# Minibinder design review: the Micrococcales head-to-tail stopper

The target is the head-to-tail stopper from Micrococcales.

Target sequence: MSELDDFYVHTVTVETLTGTDGYGRELFAAPVILTPPDTGVFVEQKRRMVRDANGAEVISESTVYGRPEAADLFLPGSRVTYRGATSHVLTVALNDSGDLELPDHIQVALT

Starting binder sequence: MSLEEKIQIIEDLEKEFDDVVKEFESVRHKLKPKEIAMFEEFLVNMAELMGFLFAVILSKDVSEKLALKLGRLALKVIRRGAKELREVVAENEN

Predicted complex (target, then binder):
């Protein structure tokens, strides 16, 4: 969304969760760097309560706002590194525009 | 930009949005079901966008110029929604 592009000023590295091996170890895709100006995100460091995929209330320590096309990178359980600290994705929400053309974005809650 | 100036921008945007919510509720009975669903979706999506916008406005990583630009964008979108609402109501009354 071009209207929000100027505000994605942060860089993260994302390792998308792709599955588990036969020993229950999590498997991650190769790292993808999301960085300004073309692929950057906005990271808000603020504790909030969110609901996970099972409906349980959990505490999120930070939130990533980003472009809708990045949604598939942030599957729940994926690793996200920001300024040297690694967190895991709790939830991903897509906020699309509907008929009134609001700027589309995703909102990713991190542990 | 001072914290007080940032808070004032946020409060002004919240007031503008609240006014649109109140206007929608006051004219809801003049809208067709599809139009009600459209504006309900708009209000939910705008509230979520405002959460993002406030996070950006309050961030120390964002310049005053960008924060003001974001405030103007938010206001433009809120007012566009209000304008569309009034136009739909006017068409339905004719």
């Amino acid at each position: 969304m071009s209207e929000l592009d100027d505000f994605y000023v942060h860089t993260v590295t994302v390792e998308t969760l792709t599955g588990t091996d036969g020993y229950g170890r999590e498997l991650f895709a190769a790292p993808v760097i999301l960085t300004p100006p073309d692929t950057g995100v906005f990271v808000e460091q603020k504790r909030r309560m969110v609901r996970d995929a099972n409906g349980a209330e959990v505490i999120s320590e930070s939130t990533v706002y980003g472009r809708p096309e990045a949604a598939d990178l942030f599957l729940p359980g994926s690793r996200v590194t920001y300024r040297g600290a690694t967190s895991h994705v709790l939830t991903v929400a897509l906020n699309d525009s509907g008929d009134l053309e609001l700027p589309d974005h995703i909102q990713v809650a991190l542990t | 930009m001072s914290l007080e100036e940032k808070i004032q921008i946020i409060e002004d945007l919240e007031k503008e949005f609240d006014d649109v919510v109140k206007e929608f509720e006051s004219v809801r009975h003049k809208l067709k079901p599809k139009e009600i669903a459209m504006f309900e979706e708009f209000l939910v999506n705008m509230a979520e966008l405002m959460g993002f916008l406030f996070a950006v406005i309050l961030s120390k990583d964002v310049s005053e110029k960008l924060a003001l630009k974001l405030g103007r964008l938010a206001l433009k979108v809120i007012r566009r929604g209000a304008k569309e609402l009034r136009e739909v109501v006017a068409e339905n009354e004719n």

All structures and changes in binding described here are predictions, not measurements.

## The end of helix 2 and the adjoining loop

Round 1 makes A55L in binder helix 2, and computed binding goes down sharply. The original alanine rests against target E44, whereas the leucine variant cannot be placed on the target with confidence. There are no new contacts to interpret, but a plausible reading is that this spot has room only for a small side chain. The starting sequence remains the working design.

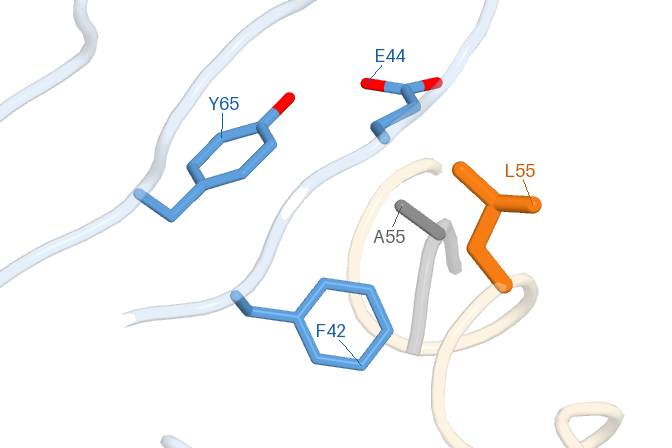
A55L is shown with target F42, E44 and Y65, with the old side chain in gray, the new one in orange and target residues in blue. Here and below, any dashes link polar atoms that lie close in one sampled model; the discussion ignores those that don't recur across predictions.

Round 2 tries F52L, one turn earlier, which is predicted to weaken binding. The phenylalanine sits among target L4, Y8, F42, Y65 and H105, while leucine reaches only L4 and Y65. Binder M46 also loses touch with target L102. This largely aromatic pocket probably needs a broad ring to fill it, and F52 stays.

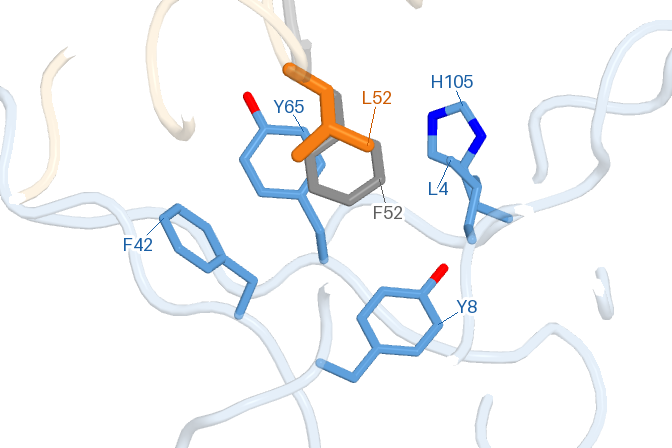
F52L is shown among target L4, Y8, F42, Y65 and H105.

In round 3, V62L in the loop between binder helices 2 and 3 is expected to hurt. Valine only grazes target F42, and leucine grazes F7 instead. Elsewhere, binder D61 no longer rests against target H10, binder E84 leaves target L100, and binder M38 shifts from target D99 to L100. The larger residue may disturb how the loop sits, and it is not kept.

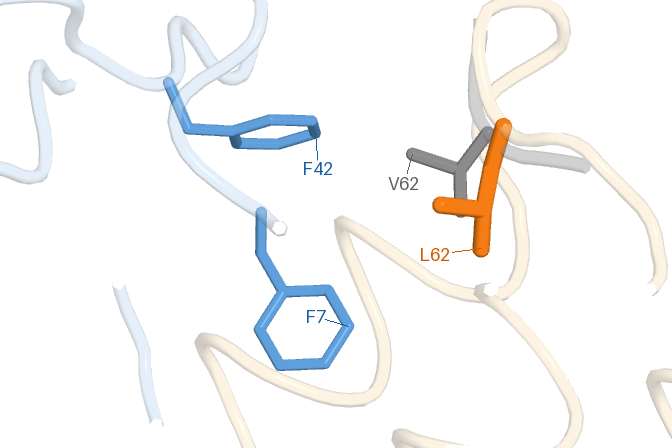
V62L appears beside target F7 and F42.

## Helix 3 opposite target E3 and P103

Round 4 introduces V77H in helix 3 and is predicted to strengthen binding greatly. Valine touches only target L102; histidine keeps that contact, extends to P103 and hydrogen-bonds to E3. Binder R80 gains a salt bridge with target E101. Binder E41 and N45 replace binder F42 and E84 against target L100, and binder M38 leaves target D99. The longer side chain seems to span a gap that valine leaves open. This variant becomes the working design.

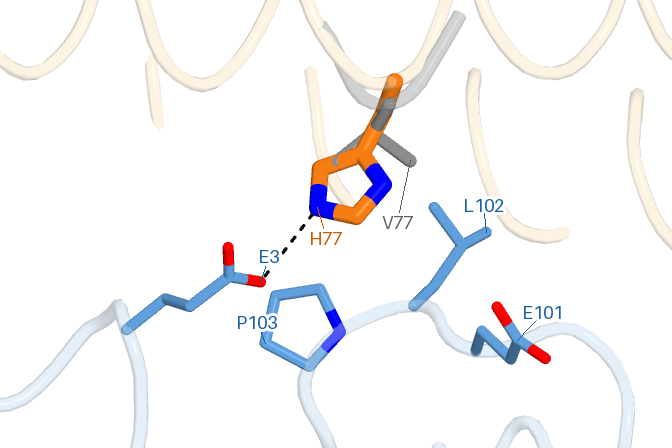
V77H is drawn with target E3, E101, L102 and P103.

Round 5 changes the same position with H77L, which is predicted to be neutral. Leucine still lies against target L102 and P103 but cannot hydrogen-bond to E3, and binder R80 loses its links to target E101 and the L100 backbone. This suggests that the advantage over valine comes more from reaching P103 than from the polar contacts. The working design keeps H77.

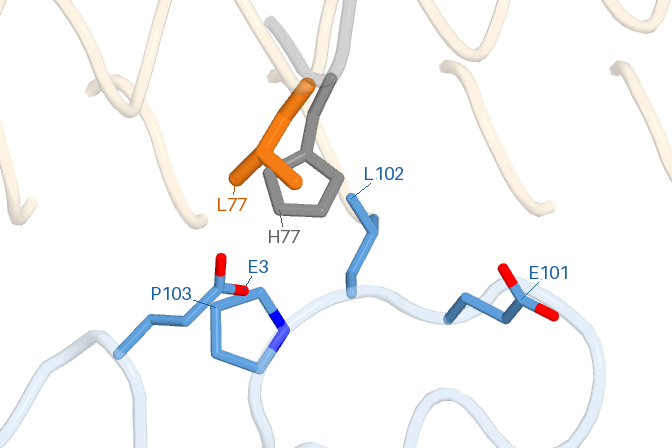
H77L is drawn with target E3, E101, L102 and P103.

## The loop and helix 3 around target F7

With V62A in round 6, computed binding goes down. The loop valine brushes target V9 and F42, while alanine makes no lasting contact. Binder L73 gains target F7, but binder N45 leaves target L100, and binder D61 again loses its close fit against target H10. Since both a larger and a smaller residue disturb D61, valine may serve mainly to shape the loop. V62 is retained.

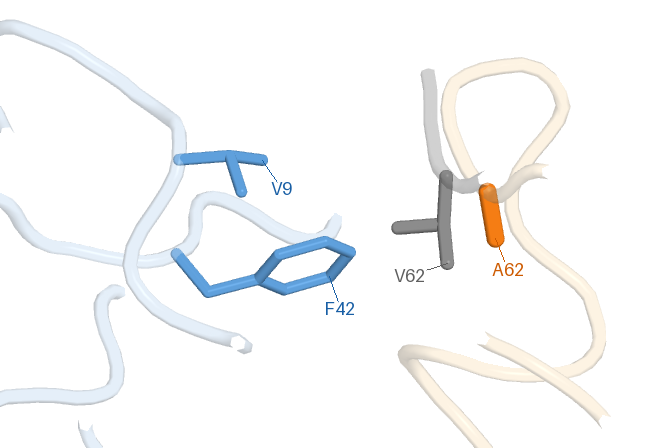
V62A appears beside target V9 and F42.

Round 7 tests L66F, early in helix 3, and the mutation is predicted to be deleterious. Either side chain contacts target F7, so the differences lie elsewhere. Binder D61 loses its packing with target H10 and binder R80 its salt bridge with target E101. Binder F42 replaces N45 against target L100, and binder L49 gains target H105. The bulky ring may shift the binder's seating, and the mutation is dropped.

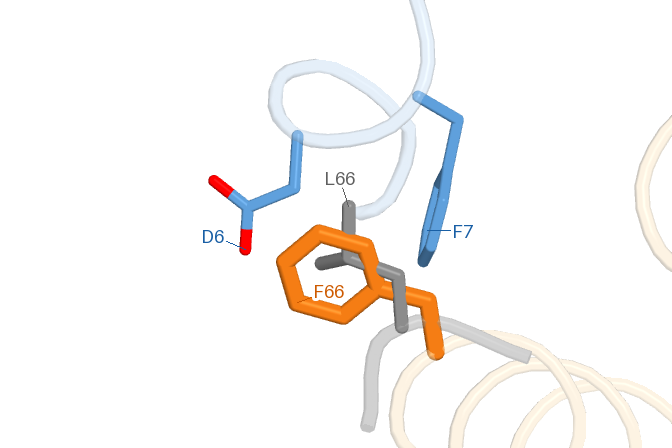
L66F is shown next to target D6 and F7.

Round 8 places L73K midway along helix 3, where it is predicted to weaken binding. Lysine lies against target E3 as leucine does, without forming a salt bridge, and binder K76 loses its own bridge to E3. Contact with target L100 passes from binder E41 and N45 to M38 and F39. The added charge seems to gain nothing from the nearby acid while costing nonpolar surface. L73 stays.

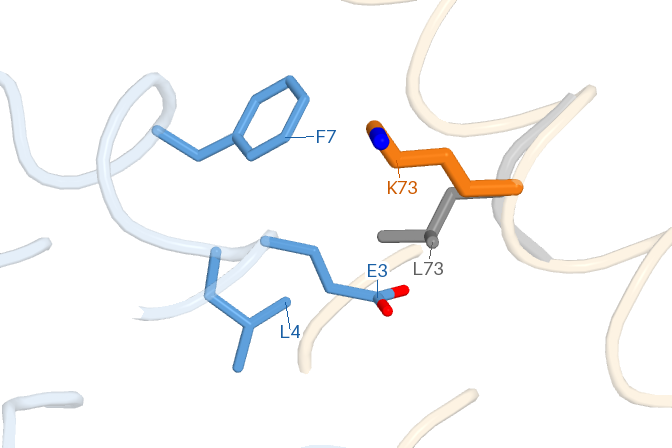
L73K is shown with target E3, L4 and F7.

Round 9 returns to position 66 with L66H, which is predicted to be tolerated. Histidine preserves leucine's contact with target F7 and adds one with D6, with no changes elsewhere. A ring is therefore acceptable here, and histidine may fit where phenylalanine does not because it is smaller and more polar. With no clear gain, the working design keeps L66.

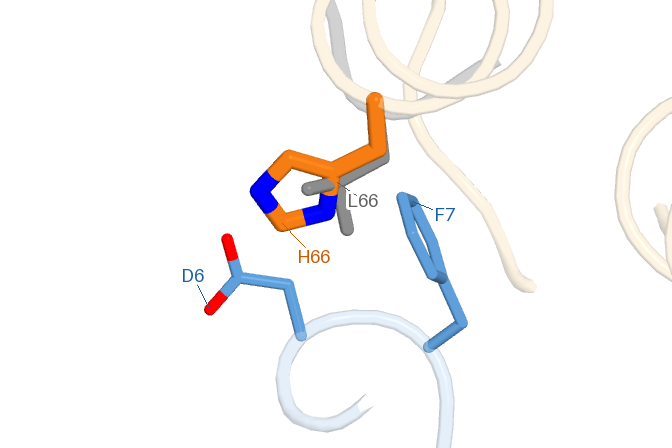
L66H is shown next to target D6 and F7.

## Helix 2 along target L100 to P103

In round 10, L49V in helix 2 sends computed binding down. Leucine spans target L4 and P103, whereas valine touches only P103. Binder R80 also loses its salt bridge with target E101, although binder E84 is relieved of a close approach to that like-charged residue. Valine is probably too short to cover this nonpolar patch, and its branching is less suited to a helix. L49 remains.

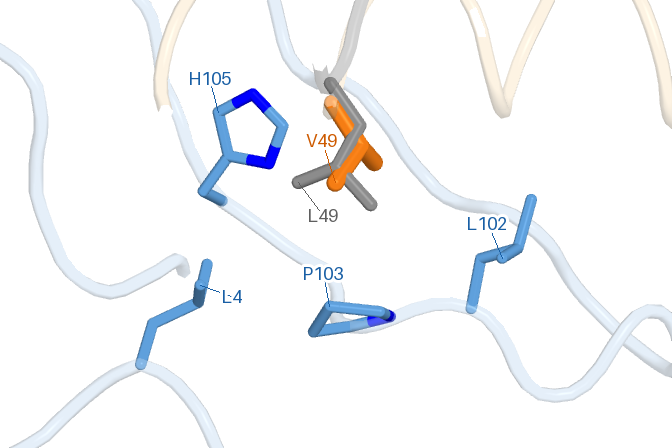
L49V appears among target L4, L102, P103 and H105.

Round 11 makes F42W in binder helix 2 and is predicted to be beneficial. The phenylalanine meets only target L102, while tryptophan covers both L100 and L102. Binder E48 gains a hydrogen bond to target H105, and binder L66 and L73 pick up target D6 and F7, respectively. Binder K69 leaves F7, and binder R80 loses its bond to the target L100 backbone. The wider ring likely suits these neighboring leucines, and W42 joins H77 in the working design.

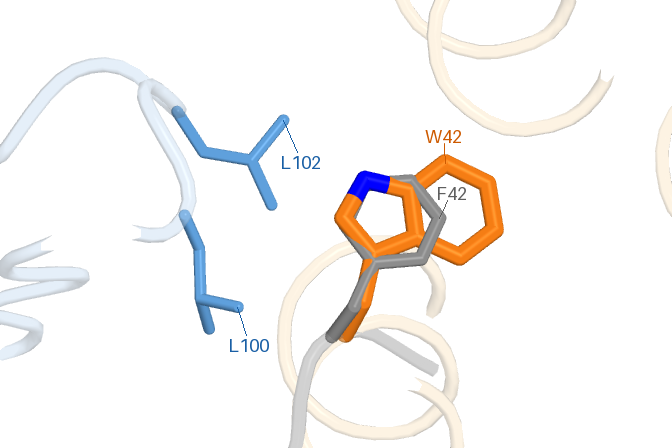
Binder mutation F42W is drawn with target L100 and L102.

## The target surface from F7 to H10

Round 12 puts D61S in the binder loop, a change expected to hurt. Like aspartate, serine lies against target H10 and hydrogen-bonds to it, but the salt bridge with target R83 disappears. No other contacts change, which points to the negative charge as the useful feature. D61 is kept.

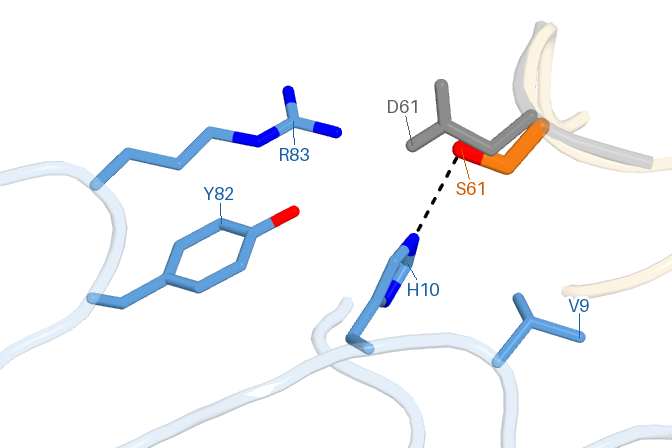
D61S is shown with target V9, H10, Y82 and R83.

Round 13 brings L70A to helix 3, and computed binding goes up. Alanine still touches target F7, as leucine does. Farther away, binder M38 and F39 take over from E41 and N45 against target L100, M38 also meets target D99, and binder E48 loses its hydrogen bond to target H105. Less bulk beside F7 may let the helices settle more comfortably on the target. A70 is carried forward with W42 and H77.

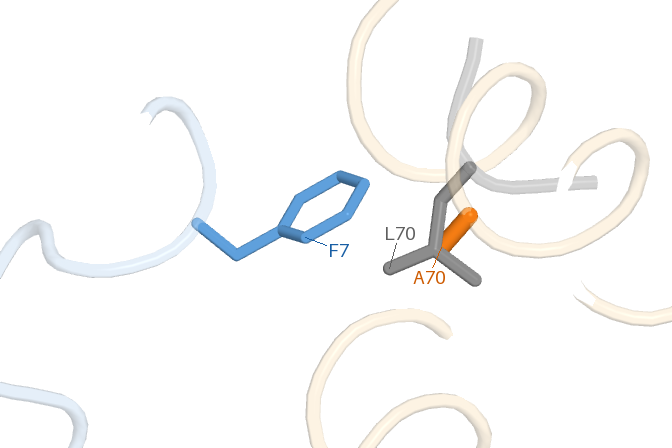
L70A appears beside target F7.

## The rim at target D96 to L100, and the F7 contact

In round 14, E41P in helix 2 is predicted to be neutral. Glutamate only skims target D96 and G98, and proline has no persistent contact; binder E84 also slips off target L100. Proline usually strains a helix, and the contacts do not explain why it is tolerated here. The working design is unchanged.

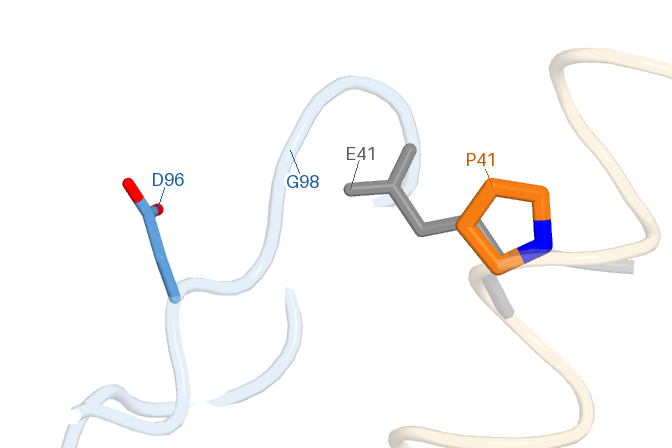
E41P is drawn with target D96 and G98.

Round 15 reverses a charge late in helix 3 with E84K, and computed binding stays about level. Glutamate leans on target L100, while lysine finds no steady partner. Binder M38 and F39 lose their hold on that target loop as binder E41 returns to L100. These rim contacts appear to be interchangeable at little cost. The mutation is not adopted.

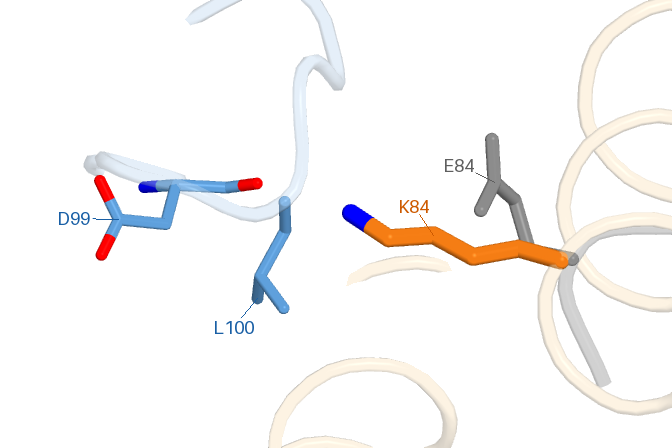
E84K is shown near target D99 and L100.

Round 16 tries E41H, which is predicted to be tolerated, with no gain. Compared with glutamate's glancing contacts, histidine engages more closely, hydrogen-bonding to the backbone of target D96 and resting against S97. However, binder N45 loses its own bond to that backbone, so one interaction may simply replace another. E41 stays.

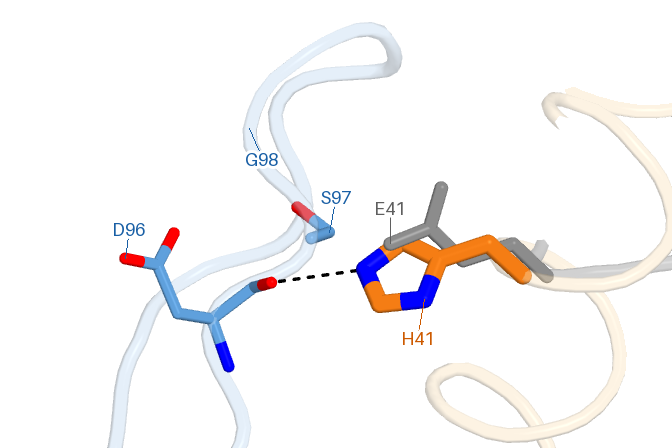
E41H is drawn with target D96, S97 and G98.

Round 17 makes A70Y in helix 3, which is predicted to be severely damaging. Tyrosine contacts target F7 just as alanine does, so the contacts alone do not explain the drop. Crowding is a reasonable inference, since alanine outperforms both leucine and tyrosine here. The working design keeps A70.

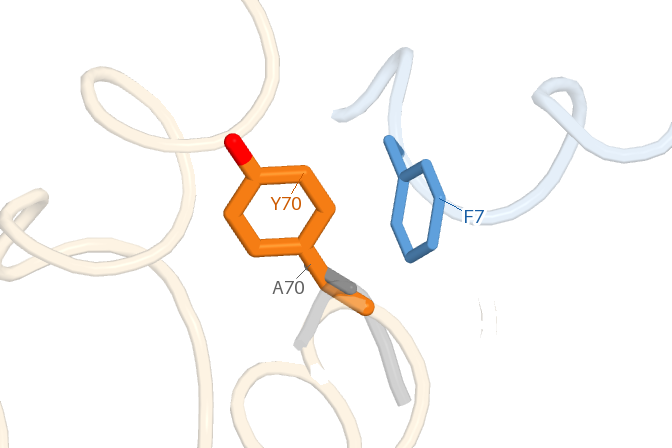
A70Y appears beside target F7.

## The interface as a whole

The best design overall is F42W/L70A/V77H. Its interface is modelled with confidence, and its predicted binding is far stronger than that of the start.

Final binder sequence: MSLEEKIQIIEDLEKEFDDVVKEFESVRHKLKPKEIAMFEEWLVNMAELMGFLFAVILSKDVSEKLALKAGRLALKHIRRGAKELREVVAENEN

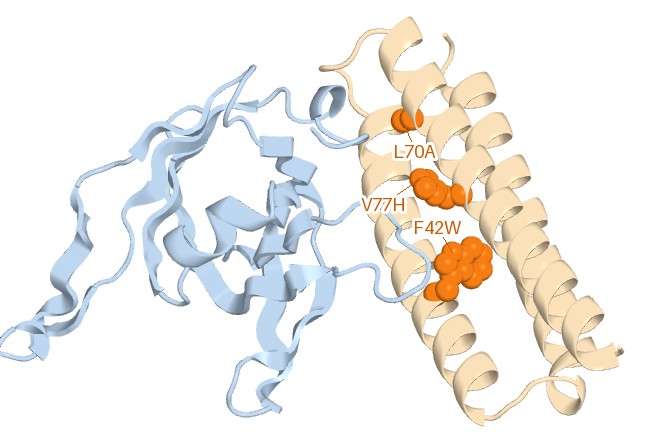
The whole final complex is shown with the target in pale blue, the binder in pale orange and the side chains that differ from the start as orange spheres.

On binder helix 2, the predictions favor large nonpolar side chains: phenylalanine at 52 for the pocket lined by target Y8, F42 and Y65, leucine at 49 to span target L4 and P103, and tryptophan at 42 to cover target L100 and L102. On helix 3, they favor enough length at 77 to reach target P103, with histidine and leucine about equal, and leucine over lysine at 73. In the binder loop, they favor a negative charge at 61 facing target R83, with valine beside it at 62.

The largest predicted penalties come from added bulk at binder positions 55 and 70, opposite target E44 and F7, so both are best left as alanine. Phenylalanine at 66 is also disfavored, whereas leucine and histidine both fit. Binder positions 41 and 84 tolerate the substitutions tried and look like the freest places to vary.